Side-chain swaps in a minibinder against a MepB family protein

An arginine reaches out from a loop of the target, a bacterial MepB family protein, at a site that mixes charged side chains with aromatic ones. The binder is a 76-residue minibinder. All structures and outcomes here are computed, not measured in the laboratory.

Target sequence: MPPDLLLVIDTIYKPCGLVFTELKPEEESAEYDAFTFKINNQSIKYRAAKITPTKTGQFVTIWKRNGKGPIEPFHISDDWDLVIISTRNDNKLGQFIFPKHTLYNKGIVSGNEKEGKRGVRVYPPWDKAVNKQAEKTQKWQLDYFIDFTNKNDIDNAKLQQLLFITNTSLLQH

Starting binder sequence: MTKFEAVLAFLDKAPEDEKNGKLLEKGYEFMDDNFDDGGDFMESFRNFVRRKTGSRDFSKDELKKYFLEFLEERSQ

Folding the sequences together gives this model.
């Protein structure tokens, strides 16, 4: 079990009444703690991003392999609802909760006419974006971010909204 | 250093016994870390390889061969 996933499940999600089922490791992206599970009825692709030596932000692979074929980006037609990406820097911990259609609109998840990406960089609020492109990326990503560093300060309304995909206004970026 | 030089240096330093999936994963991570467009560059290379072959498994030497062919195409 990924340690940051276990921590968040036990200290935040379960106390909020969320039910976890079908927890399975994925072979692809195992270096990024790749897991799948359900929260209530929502299907989740989980990753833990990595701090890399040079660039700010954190890197994660978001790809699949169908049988013996090549590594592919995820596709809008895939049967899952959310990608959750844990980010950590020492005592700071948070999660990006991305709906599939958001990742498609941002060109990360493939559609029939446009191929997505196999790797992404995410920018939690404690990582300083150092150029205009990184600032633009961080700005839209933070609409989907929950800071778990201090459990007394967690935005529970935003967490519920992101986990249930109940409001399209957060998805228009 | 150019992205071409960076990929060759990365491949030269990679362990001989590194499994293909791990090598590609480390390559994406490395290029994304070192260049603003490193991910897009790796996507272009991956798409080139896909056009040439359906194989998912490449040795270090095979990846280097395809990368040199990729660079040659881009110089056209």

Every swap is made in the binder, and each variant is compared with the parent sequence, the best design so far.

In your view, is the E43D, R50V variant a gain or a loss for binding?

Prediction: Seemingly a gain, and it becomes the parent sequence. Binder D43 keeps the salt bridge to target R118. R50V gives up a salt bridge to target E115 but removes a positive charge near R118. Less repulsion may explain the gain, though neither swap is isolated.

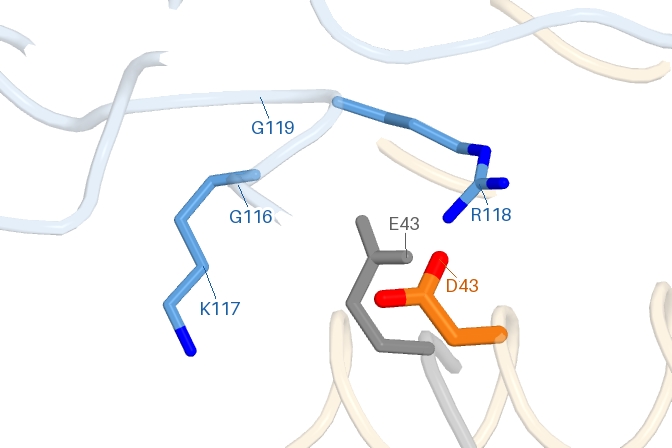
E43D, with the old side chain gray, the new one orange and target G116, K117, R118 and G119 blue. Dashes in these pictures mark polar contacts in a single prediction; the text follows the consensus of the predictions, so the two can differ.

In which direction do D32S and N47R together shift affinity?

Prediction: Downward; affinity likely drops sharply. Binder S32 hydrogen bonds to target R121, but binder positions 32 and 33 both lose their salt bridges to it. Binder R47 pairs with target E115 while bringing positive charge near target R118. Either swap could be responsible.

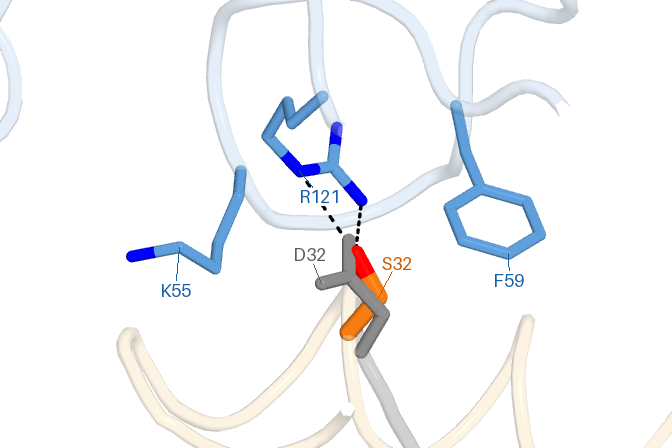
D32S with target K55, F59 and R121.

Does combining D33E with D43E tend to improve or spoil binding?

Prediction: It tends to spoil it badly. No reliable bound arrangement emerges. In the parent sequence, D33 hydrogen bonds to the target loop at T52, T54 and K55. Since D43E merely restores the starting residue, the extra length at position 33 is the likelier cause.

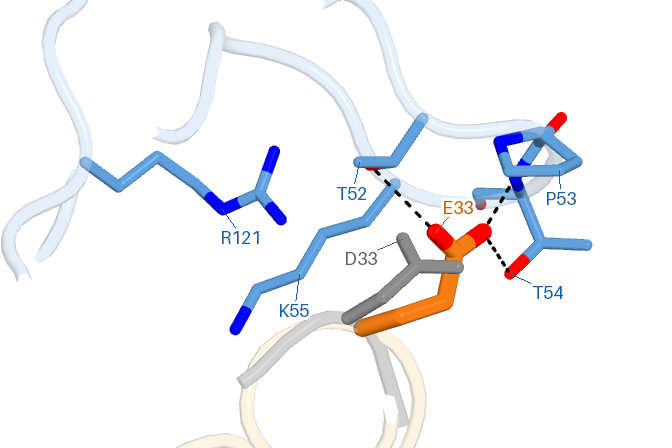
D33E with target T52, T54, K55 and R121.

Does E25M compromise recognition of the target?

Prediction: No, recognition is essentially unaffected, and the parent sequence stays. Methionine loses a hydrogen bond to the backbone of target S29 and adds contact with target E31 and Y32, apparently an even trade.

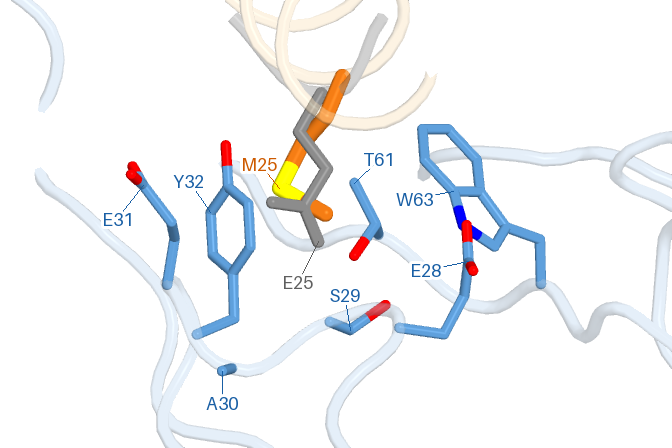
E25M with target S29, E31, Y32 and W63.

Relative to the parent sequence, is the N34L, N47E variant a tighter or a looser binder?

Prediction: Neither; expected affinity roughly matches. Both binder asparagines only graze the target, so there may be little to lose. The leucine finds no lasting contact, and the glutamate sits near the like charge of target E115.

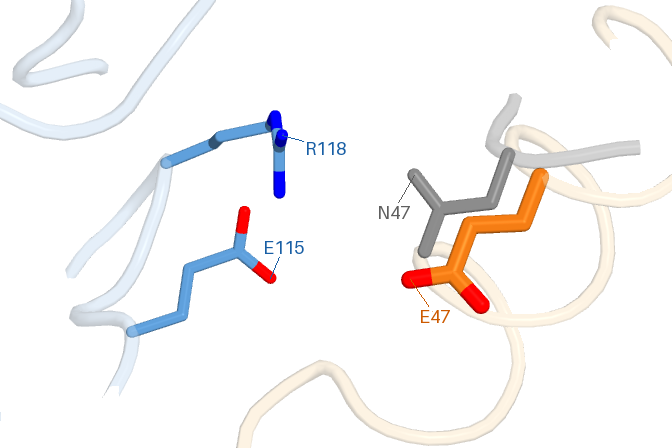
N47E with target E115 and R118.

Does the E25M, S55T variant represent an improvement in binding?

Prediction: No; binding is neither better nor worse. Binder M25 again trades a hydrogen bond for wider packing. Binder S55 only brushes target K68, G69 and P70, and threonine loses that touch at little apparent cost.

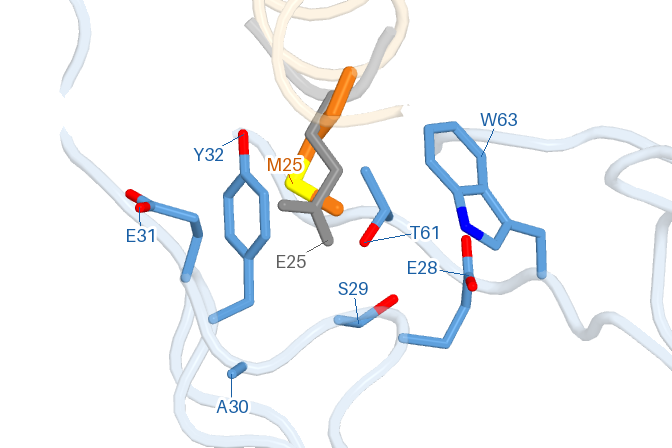
E25M among target S29, E31, Y32, T61 and W63.

Would you call the D43A variant a gain or a loss for binding?

Prediction: Seemingly a loss. Alanine hardly reaches target R118 and cannot form the aspartate's salt bridge. Binder R46 also loses its packing against target R118 and its pairing with target E72. The acid appears to help hold this region together.

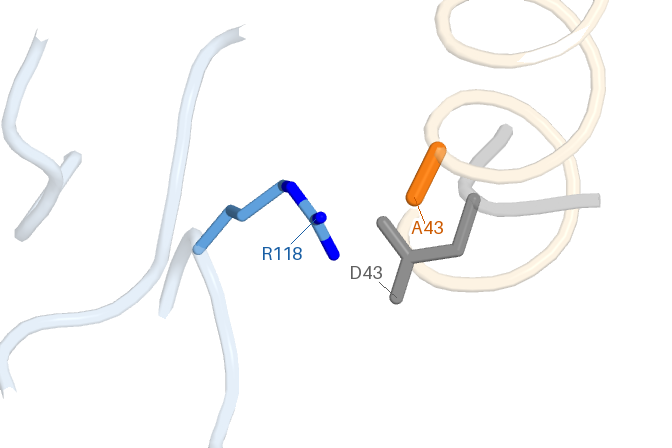
D43A with target R118.

Which way does E29I shift affinity for the target?

Prediction: Neither direction; affinity is likely unchanged. Isoleucine still rests on target F59 but loses the hydrogen bond to target Y32 and the salt bridge to target K50. Binder Y28 shifts from target W63 and I71 to F59 and G119, which may compensate.

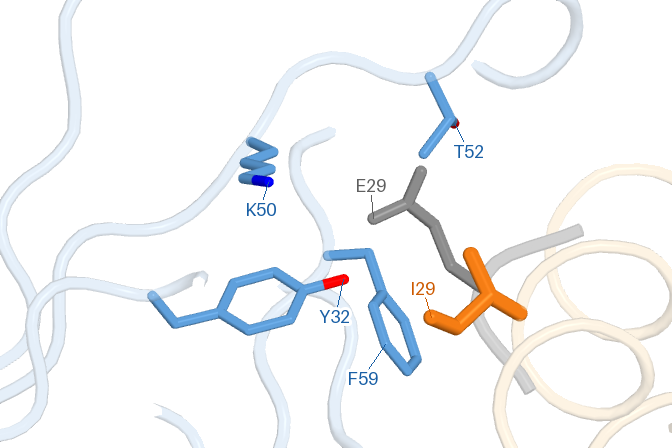
E29I with target Y32, K50, T52 and F59.

Could you say whether K22W tends to improve or spoil binding?

Prediction: It seems to do neither. Tryptophan lies against target E31 where lysine made a salt bridge, and binder E29 loses its pairing with target K50. These charge pairs may contribute little, or the new packing may offset their loss.

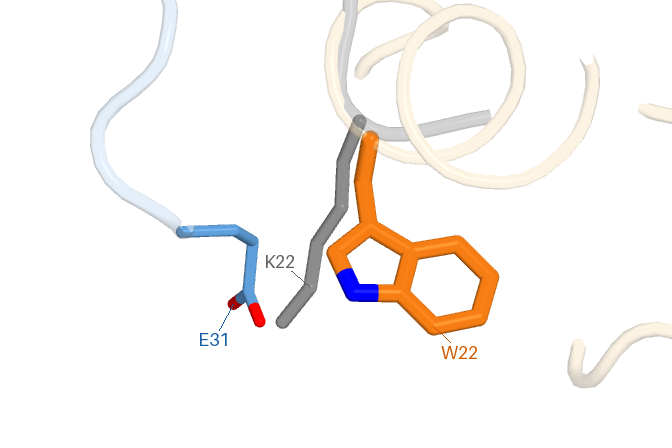
K22W with target E31.

Do D33F and D43W together compromise recognition of the target?

Prediction: Yes, severely. The binder can no longer be placed with confidence. Two short acids that paired with target R121 and R118 give way to large rings, so both bulk and lost charge are plausible causes.

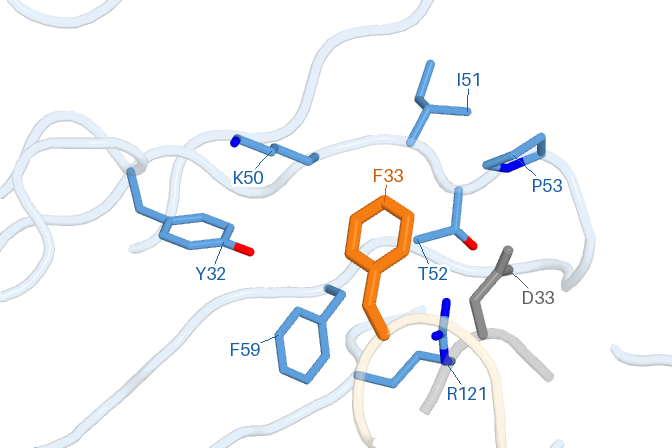
D33F with target Y32, K50, T52, F59 and R121.

Is the D33Y, S55M variant a tighter or a looser binder than the parent sequence?

Prediction: Far looser, with no dependable model of the complex. Binder S55 has little contact to lose, whereas D33 fits closely against target T52 and T54. Tyrosine may be too large there, though the methionine cannot be cleared.

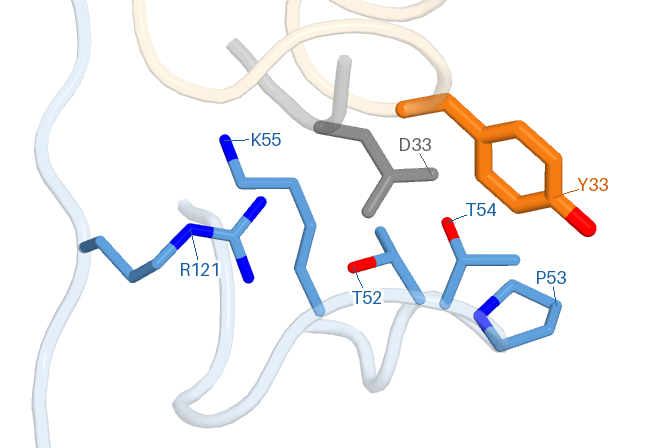
D33Y with target T52, T54, K55 and R121.

Is the D32E, D33T variant an improvement in binding?

Prediction: No, a large regression. The bound arrangement is too uncertain to read. Both aspartates that pair with target R121 change at once, one growing longer and the other becoming branched and neutral, which may upset their shared fit.

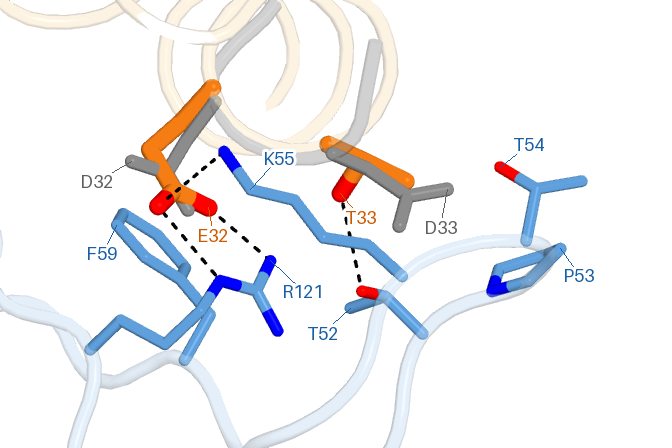
D32E and D33T with target T52, T54, K55, F59 and R121.

Is the R46I variant a gain or a loss for binding, in your view?

Prediction: Seemingly a large gain, and it becomes the parent sequence. The arginine forms a salt bridge with target E72 and a hydrogen bond to the backbone of target I71, but holds its charge near target R118. Isoleucine gives up both bonds and still packs against I71 and R118. Binder Y28 also gains contact with target F59 and G119. Relief of repulsion probably outweighs the lost bonds.

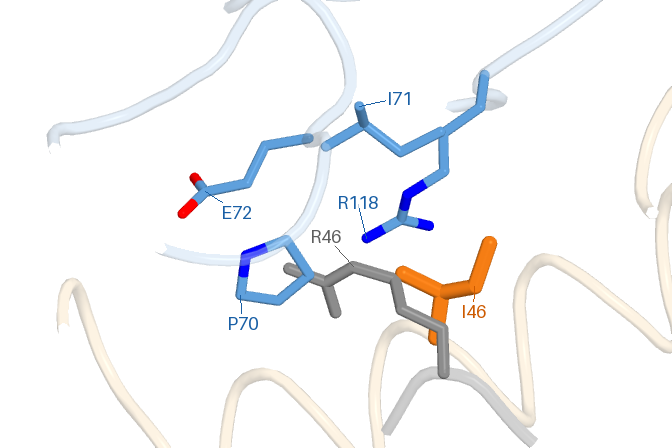
R46I with target P70, I71, E72 and R118.

In which direction do E25M and R56T together shift affinity?

Prediction: Upward; affinity likely rises, and both swaps join the parent sequence. Binder R56 only skims target K68 and G69, whereas threonine settles on target P70 and I71 and hydrogen bonds to the I71 backbone. Binder M25 removes an acid near target E31 and lies against target T61, W63, I71 and R118. E25M was neutral earlier, which points toward R56T, but the methionine now packs differently, so the credit remains unassigned.

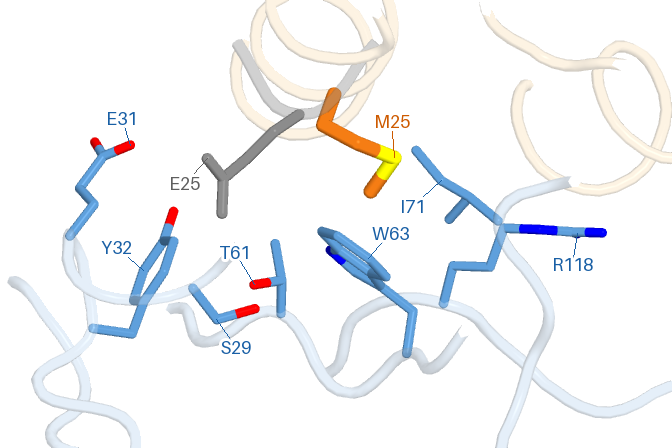
E25M with target E31, T61, W63, I71 and R118.

Does D33L tend to improve or spoil binding to the target?

Prediction: It seems to do neither, so the parent sequence keeps D33. Leucine makes only glancing contact, giving up the hydrogen bonds to the target's T52 loop and the salt bridge to target R121. The contacts do not explain this tolerance. At least in this parent sequence, the aspartate appears dispensable.

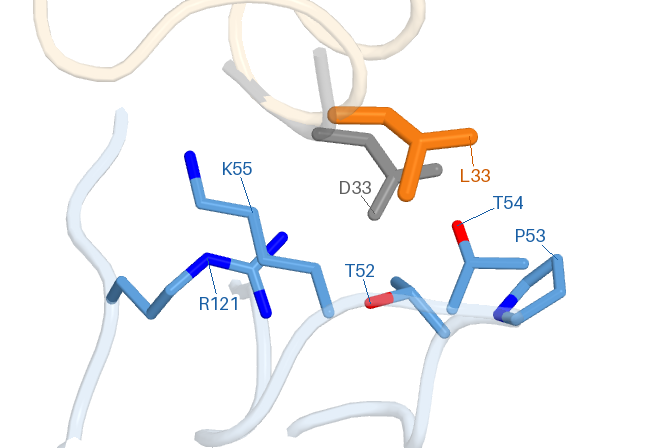
D33L with target T52, T54, K55 and R121.

The best design overall carries E25M, E43D, R46I, R50V and R56T. Its interface is modelled with confidence, and it is predicted to bind far better than the start.

Final binder sequence: MTKFEAVLAFLDKAPEDEKNGKLLMKGYEFMDDNFDDGGDFMDSFINFVVRKTGSTDFSKDELKKYFLEFLEERSQ

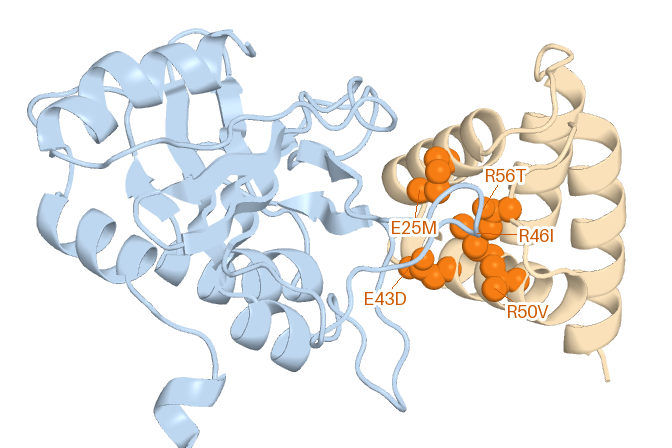
The final complex, with the target pale blue, the binder pale orange and the side chains that differ from the start as orange spheres.

The predictions favor a binder that meets target R118 with an acid at position 43 and uncharged side chains nearby, isoleucine at 46 and valine at 50. Arginines in this stretch are best avoided, even when they make salt bridges of their own. Single swaps support the choices at 43 and 46, while the valine is supported only as part of a pair. The same caution applies to methionine at 25 and threonine at 56, which together cover target W63, P70 and I71.

On the binder's second helix, Y28, never varied, lies against target F59, R118 and G119, while D32 and D33 pair with target R121. The predictions favor keeping both aspartates. Every double swap touching either fares far worse, so serine or glutamate at 32, and glutamate, threonine or an aromatic ring at 33, are suspect, although leucine alone is tolerated at 33 in the best design. Binder positions 22, 29 and 34 accept the hydrophobic swaps tried with no predicted benefit.